# Editing an antibody against a Vibrio A/B barrel protein

The target was the stress-response A/B barrel domain-containing protein from Vibrio ishigakensis.

Target sequence (residues unprefixed): MTIQHYVLFKLNDSVPSDEVARGMLPFVAKLSGIPGVLSATFSQNGFQRDGNFDLMLQVSLQDKSALETYIAHPIHKRFSAQIQPFIETKVKFDRVMG

Starting Fv (heavy chain H:, light chain L:, each numbered sequentially): VH: EVQLEQSGAELMKPGASVKISCKATGYTDTNVLTEWIKQRPGHSLEWIGEILPGDGDAYYNEKVKGKVTFTADASSNTAYMQLSSLTSEDSAVYYCARALIFILYWGQGTTLTVSS VL: DIELTQSPATLSVTPGDSVSLSCRASQSVEDFLHWYQQKSHESPRLLIKYADELHSGIPSRFSGSGSGTDFTLSINSVETEDFGVYFCQQIQGMKQTFGGGTKLDIK

The predicted pose of the binder on its target:
């Protein structure tokens, strides 16, 4: 049962969101190297609307075991450490696929 | 605005150990990745490694394995680098740096002199 | 590991000259390459980010170009405050690496 892991980020004012997105691209590319990751994409929000967040990370994972490996993996921890200073709020959603 | 303050210059004898500190001030977020860089006189910058302040995960350059240990105290926003079994090859300026989207913001440096 | 090779090692110029400094990567780093300046007894400072974007507060006589494996830092009409060492840094690889540096000296 594959997992779609979503993280939406609302960023603070310290750096423009497009600059954060650009700087994080090398780390997003490395996330695909974690065992059990099928794909990883990082997107900027397409529209400025009330309630919209700024950035989205979408990770497709082979199964629940792969999600656990991903969360603990050094590559993911480095990604989290790099983006964390710019986060005002983040929310997560895990979709289980058939 | 973040400022990094490193501990002062050290004059050490071969075989000793030294601990260099790097305190972040003007910043309230304790989950900050700290880079350590070595620069010998007349030489290039050499990446030593990095530490996450949270659970203390650290990555080291293979060239310094067994020489260097990173620690951190999240409550004081201070990272530490300990060098052991000092030799004259360890004489250098050591920088800590904060990586914000891998753009480095550098401390003032700590000069280590190892001489007999 | 991605190795960065800078050339020349030293460049002697007179103020007013224009210069180009080279940084070559052992494999593609796309545009994930930064340039730093280090003056004597100072910590490095950022000049150029992402190969060609001038950092805020850096004089417009500095510029960067290139992508993939070949990168150039150019200084148009060198000023006396520009003497020092210039380093490239790549952030594409798992392990950050720096070039060996180019020392810009007065002739």
């Amino acid at each position: 049962m594959t997992i779609q892991h979503y993280v939406l980020f609302k960023l603070n004012d310290s750096v423009p969101s497009d600059e954060v997105a650009r700087g994080m691209l090398p780390f997003v590319a490395k996330l695909s190297g974690i065992p059990g990751v099928l794909s990883a994409t990082f997107s900027q929000n397409g529209f400025q609307r009330d309630g919209n967040f700024d950035l989205m990370l979408q990770v497709s994972l082979q199964d629940k075991s792969a999600l656990e490996t991903y969360i603990a993996h050094p590559i993911h921890k480095r990604f989290s450490a790099q983006i964390q200073p710019f986060i005002e709020t983040k929310v997560k959603f895990d979709r289980v696929m058939g | 605005e973040v400022q990094l303050e490193q501990s002062g210059a050290e004059l050490m004898k071969p075989g000793a150990s030294v601990k260099i500190s790097c305190k972040a001030t003007g910043y309230t977020d304790t989950n900050v990745l700290t880079e350590w860089i070595k620069q010998r006189p007349g030489h290039s910058l050499e990446w030593i490694g990095e530490i996450l302040p949270g659970d203390g995960d650290a990555y080291y350059n293979e060239k310094v394995k067994g020489k260097v240990t990173f620690t951190a105290d999240a409550s004081s926003n201070t990272a530490y680098m300990q060098l052991s079994s000092l030799t004259s090859e360890d004489s250098a300026v050591y920088y800590c740096a904060r990586a914000l989207i891998f753009i480095l913001y550098w401390g003032q440096g700590t000069t280590l002199t190892v001489s007999s | 590991d991605i190795e960065l090779t800078q050339s020349p090692a030293t460049l002697s110029v007179t103020p007013g000259d224009s210069v180009s400094l080279s940084c070559r990567a052992s494999q593609s780093v796309e545009d994930f390459l930064h340039w730093y300046q280090q003056k004597s007894h100072e910590s490095p400072r950022l000049l150029i980010k992402y190969a060609d974007e001038l950092h805020s507060g850096i004089p417009s006589r500095f510029s960067g170009s290139g992508s993939g494996t070949d990168f150039t830092l150019s200084i148009n009409s060198v000023e006396t405050e520009d003497f020092g060492v210039y380093f490239c840094q790549q952030i594409q690889g798992m392990k950050q690496t720096f070039g060996g540096g180019t020392k810009l000296d007065i002739k």

Every structure and binding outcome here was computed, not measured.

## Candidate 1

We begin with H:L33->S/H:D57->E/L:Y50->L/L:I91->F, which weakened predicted binding. In the template, our starting design, H:L33 rested on A81, H:D57 formed a salt bridge with K77, and L:Y50 covered R22 and G23. Smaller side chains at H:33 and L:50 may have cost packing, but the candidate could not be placed reliably.

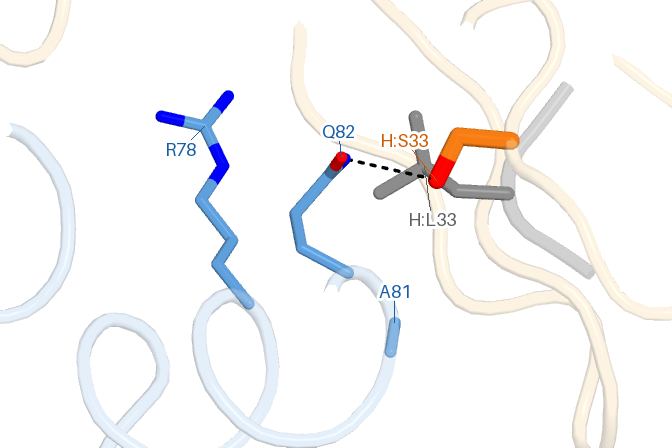
H:L33->S near R78, A81 and Q82, with the old side chain gray, the new one orange and target residues blue. Here and below, any dashes link polar atoms that lie close in one sampled model; the text counts only contacts that most of the models share.

## Candidate 2

With H:N31->S/H:L33->Y/H:D55->W/L:Q92->M, the modelled interaction got much weaker. Tryptophan could not reproduce the salt bridge from H:D55 to K77, and tyrosine added bulk beside A81. Either might have mattered, though the binding geometry remained uncertain.

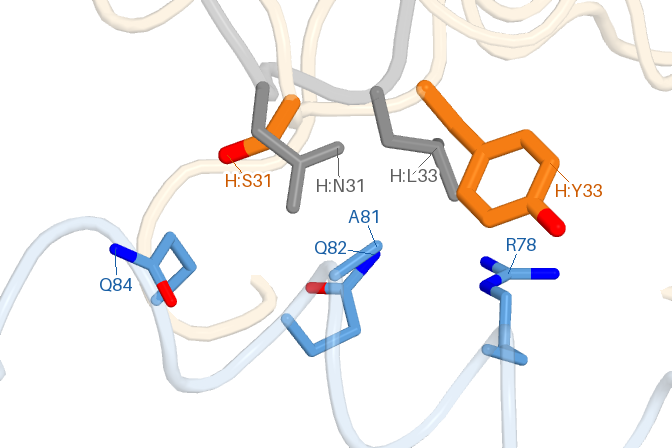
H:L33->Y and H:N31->S near R78, A81, Q82 and Q84.

## Candidate 3

Predicted binding was weaker for H:D29->H/H:F102->E/L:F32->L/L:Y50->L. The departing aromatic rings had lain against the target's helices: H:F102 on F27 and Q82, L:F32 on L25 and P26, and L:Y50 on R22 and G23. No dependable pose emerged, but a carboxylate was plausibly a poor neighbor for F27.

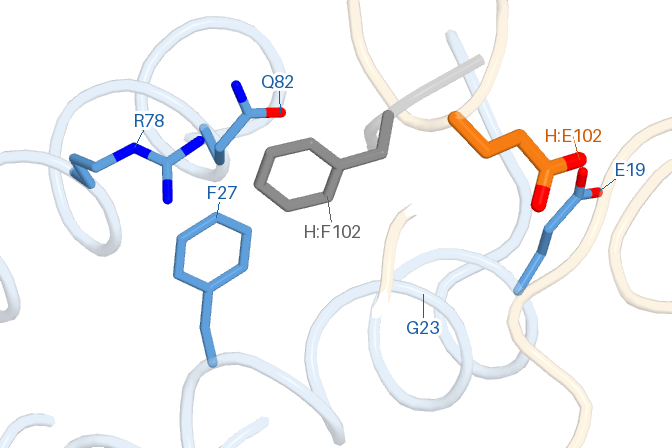
H:F102->E laid onto the template's pose, near G23, F27 and Q82.

## Candidate 4

Next came H:N31->R/H:L52->D/H:I101->R/L:D31->P, and predicted binding was far weaker. H:I101 had nestled among V20, G23 and F86, a nonpolar patch that probably suited arginine badly. Proline also removed the acid that paired L:D31 with R22. The new contacts could not be trusted.

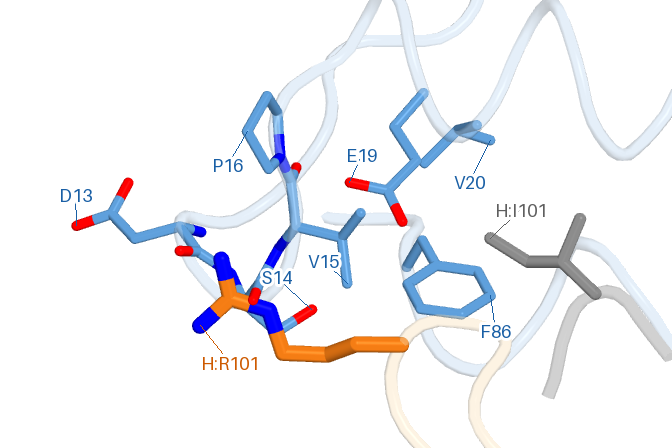
H:I101->R laid onto the template's pose, near E19, V20 and F86.

## Candidate 5

H:Y27->F/H:L52->V/L:G93->A/L:M94->R left the modelled interaction much weaker. In CDR-L3, L:G93 had made a backbone hydrogen bond to K30, while L:M94 lay against K30 and I75 and had a backbone hydrogen bond to R78. Arginine between those basic residues may have been repelled, although the model settled on no convincing arrangement.

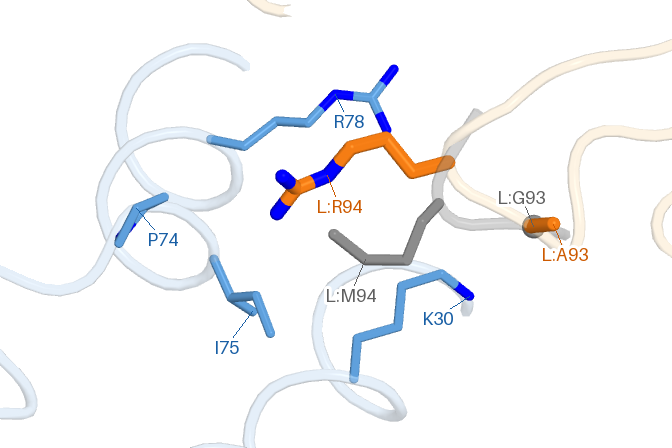
L:M94->R and L:G93->A near K30, I75 and R78.

## Candidate 6

For H:I101->L/L:D31->E/L:Y50->E/L:Q92->L, the modelled interaction got stronger. H:L101 kept G23, F86 and the backbone hydrogen bond to Q82, while exchanging V20 for M24. Leucine branches farther from the backbone than isoleucine, which perhaps fitted this patch better.

L:E31 lost the salt bridge to R22, but L:E50 made one, and L:L92 gave up a backbone hydrogen bond to K30. Elsewhere H:D57 gained a bridge to R78, while H:F102 left F27. No edit could be credited alone, and all four entered the template.

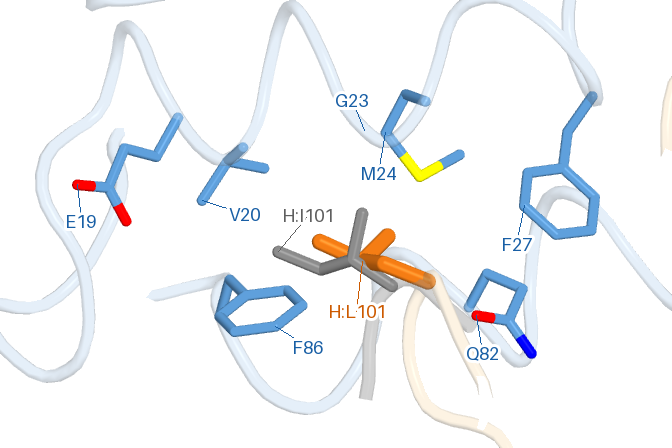
H:I101->L among V20, G23, M24, Q82 and F86.

## Candidate 7

On that new template, H:D57->Y/H:L100->G/L:I91->P/L:L92->V gave weaker predicted binding. H:Y57 leaned against K77 and R78 without the aspartate's salt bridges. Glycine removed the side chain that had covered P85 and F86, and L:P91 lost both the packing against P26 and the backbone hydrogen bond to K30. These losses probably added up.

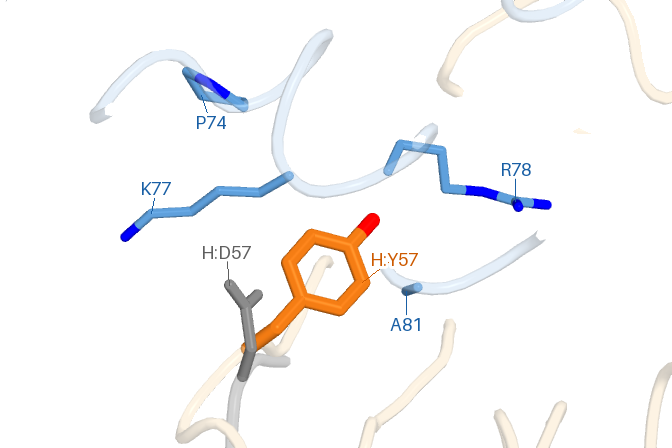
H:D57->Y near K77 and R78, with the template laid onto the candidate's pose.

## Candidate 8

The combination H:L52->Y/H:L100->G/L:G93->D/L:M94->Y made predicted binding far weaker. H:L52 had fitted against K77, R78 and A81, and L:M94 against I75. Rigid rings may have crowded those sites while glycine again uncovered P85 and F86, but the pose was too uncertain to tell.

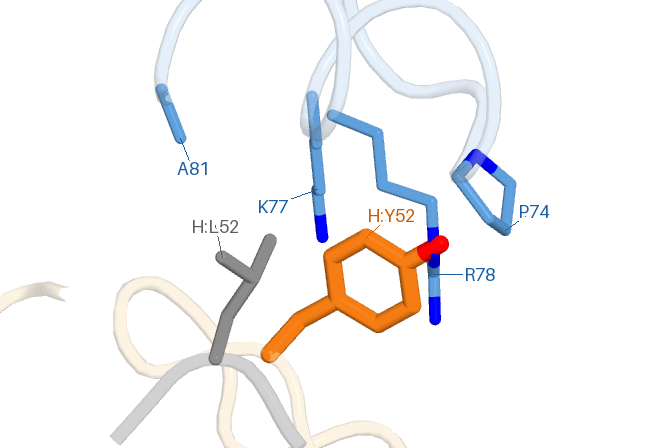
H:L52->Y laid onto the template's pose, near K77, R78 and A81.

## Candidate 9

After H:L33->I/H:D57->A/H:F102->Q/L:D52->P, predicted binding was about the same. Salt bridges disappeared from H:D57 to K77 and R78, and from L:D52 to R22. In exchange, H:I33 settled against A81 and Q82, H:Q102 hydrogen-bonded to the G23 backbone, and H:E35 paired with R78. Gains seemingly offset losses, and the template stayed.

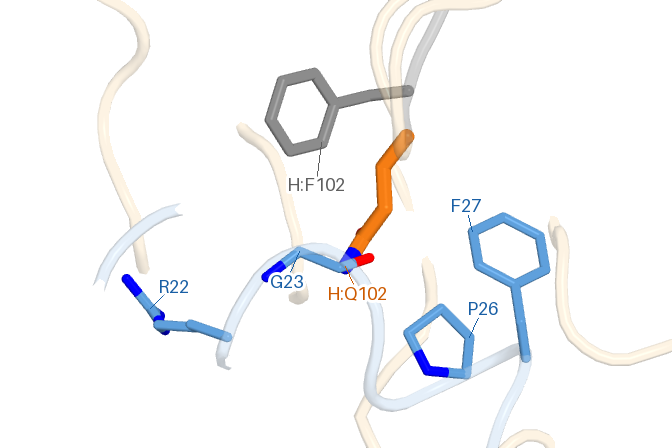
H:F102->Q near G23, P26 and F27.

## Candidate 10

The modelled interaction got weaker with H:D57->S/H:L100->R/L:E50->D/L:E53->D. Serine offered R78 a hydrogen bond in place of the salt bridges, and H:R100 abandoned P85 and F86. Both light-chain aspartates lost R22. They kept their charge but were a methylene shorter, so reach may have mattered.

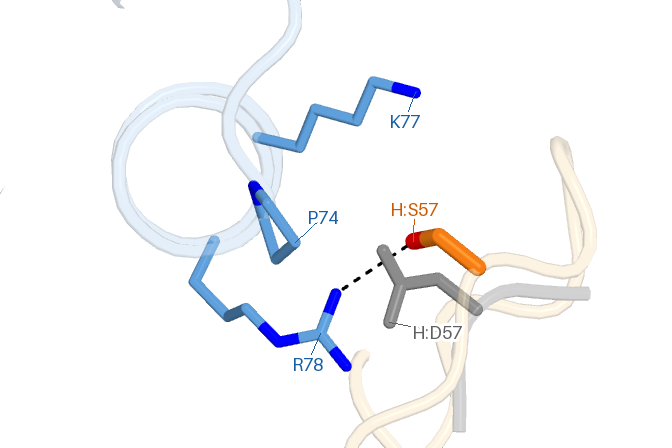
H:D57->S near P74, K77 and R78.

## Candidate 11

H:P53->L/L:E50->Y/L:G93->E/L:M94->N weakened the modelled interaction. The restored L:Y50 covered R22 and G23, and L:E31 picked up a salt bridge to R22. In CDR-L3, however, L:E93 only grazed K30, L:N94 touched K30 instead of I75, and L:I91 left P26. Losing that nonpolar contact was one plausible cost.

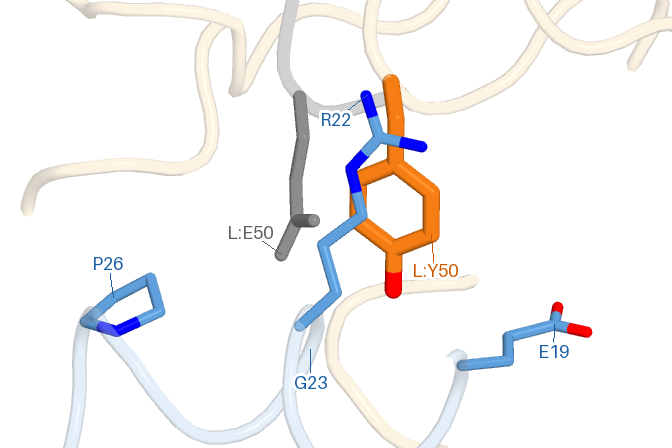
L:E50->Y near E19, R22, G23 and P26.

## Candidate 12

Predicted binding was stronger for H:D29->V/H:F102->L/L:E30->S/L:E50->Y. Where H:F102 had rested on G23, leucine reached F27 and made a backbone hydrogen bond to Q82. H:V29 lost P85, and L:30 made no lasting contact before or after.

L:Y50 and L:E31 behaved just as in candidate 11, yet the outcome was opposite, so the accompanying edits evidently mattered. H:L102 was an attractive explanation, though never tested alone. This candidate became the template.

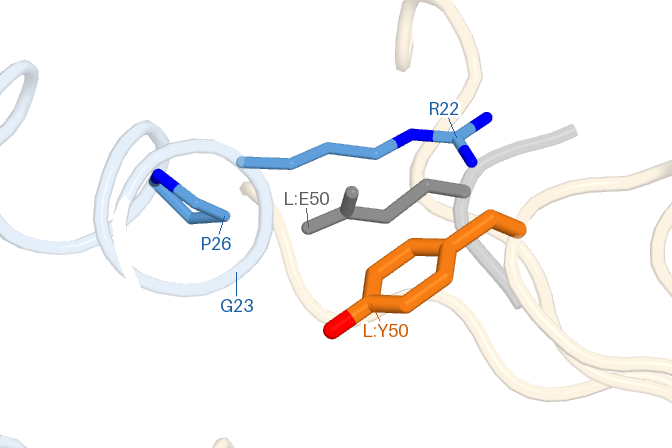
L:E50->Y near R22, G23 and P26.

## Candidate 13

H:L33->E/H:E50->Y/H:L100->I/L:F32->V left predicted binding essentially unchanged. H:Y50 lay against R78 without the old salt bridge, but H:E33 and H:E35 now supplied bridges, and H:E33 also hydrogen-bonded to Q82. That may have compensated for H:I100 merely brushing F86 and L:V32 losing L25 and P26. The edits were not kept.

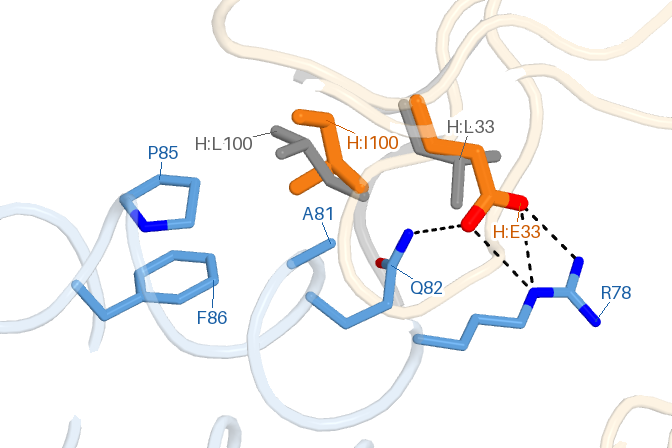
H:L33->E and H:L100->I near R78, Q82, P85 and F86.

## Candidate 14

With H:L52->I/H:L101->F/H:L102->Y/L:G93->I, predicted binding was weaker. H:F101 added V20 to its contacts but lost the backbone hydrogen bond to Q82. H:Y102 left F27 and Q82 to hydrogen-bond with E19. The rings may have unseated CDR-H3, although H:I52 also lost A81 and L:I93 lost the backbone bond to K30.

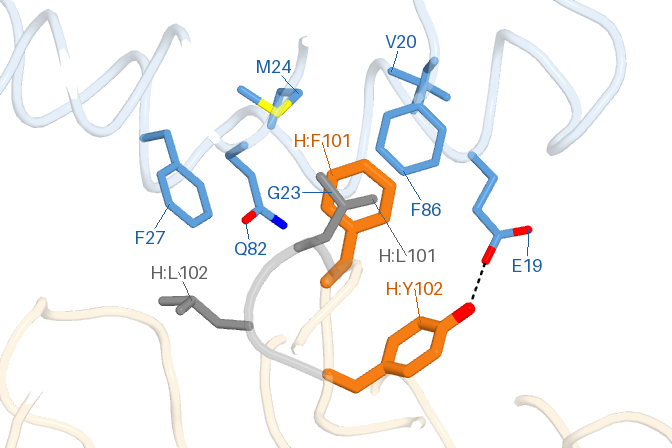
H:L101->F and H:L102->Y near E19, V20, F27, Q82 and F86.

## Candidate 15

The modelled interaction got much weaker with H:D57->E/H:L101->I/L:E31->Q/L:F32->I. H:E57 still paired with K77, and H:I101 kept most of leucine's contacts. Neutral L:Q31 lost the salt bridge to R22, and L:I32 held P26 but not L25. These modest changes did not fully explain so large a drop.

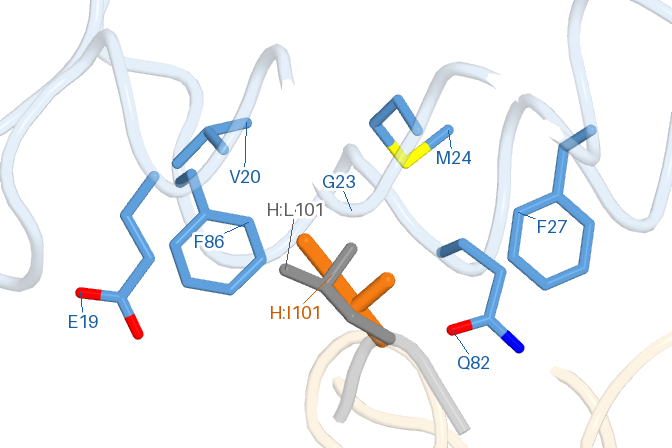
H:L101->I among V20, G23, M24, Q82 and F86.

## The resulting design

Candidate 12 was the best overall, with predicted binding far stronger than at the start and a moderately confident modelled interface. It carried H:D29->V/H:I101->L/H:F102->L/L:E30->S/L:D31->E/L:Q92->L, with L:50 back at its original tyrosine.

Final sequences: VH: EVQLEQSGAELMKPGASVKISCKATGYTVTNVLTEWIKQRPGHSLEWIGEILPGDGDAYYNEKVKGKVTFTADASSNTAYMQLSSLTSEDSAVYYCARALLLILYWGQGTTLTVSS VL: DIELTQSPATLSVTPGDSVSLSCRASQSVSEFLHWYQQKSHESPRLLIKYADELHSGIPSRFSGSGSGTDFTLSINSVETEDFGVYFCQQILGMKQTFGGGTKLDIK

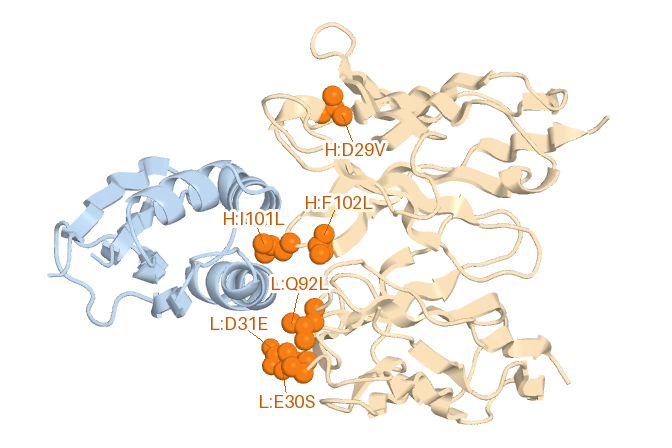
The whole final complex, with the target pale blue, the binder pale orange and side chains differing from the start as orange spheres.

## What this target wanted

Because edits always came in groups, these preferences are inferences. The predictions favored a nonpolar CDR-H3 tip: H:L100 over P85 and F86, H:L101 against G23, M24 and F86, and H:L102 against F27, with backbone hydrogen bonds to Q82. In the light chain, they favored L:F32, L:I91 and L:L92 around P26, L:Y50 over R22 and G23, a small L:G93 beside K30, and a flexible, nonpolar L:M94 on I75.

Around that core, the predictions favored acids facing the target's basic residues: H:E50 for R78, H:D57 for K77, and L:E31 and L:E53 for R22, with H:L52 lying along K77, R78 and A81. Individual salt bridges appeared replaceable when another acid could reach the same partner.

As for what to avoid, predicted binding was weaker in every candidate that put a charge into H:100 through H:102, removed the H:100 side chain, or replaced H:L52, L:G93 or L:M94.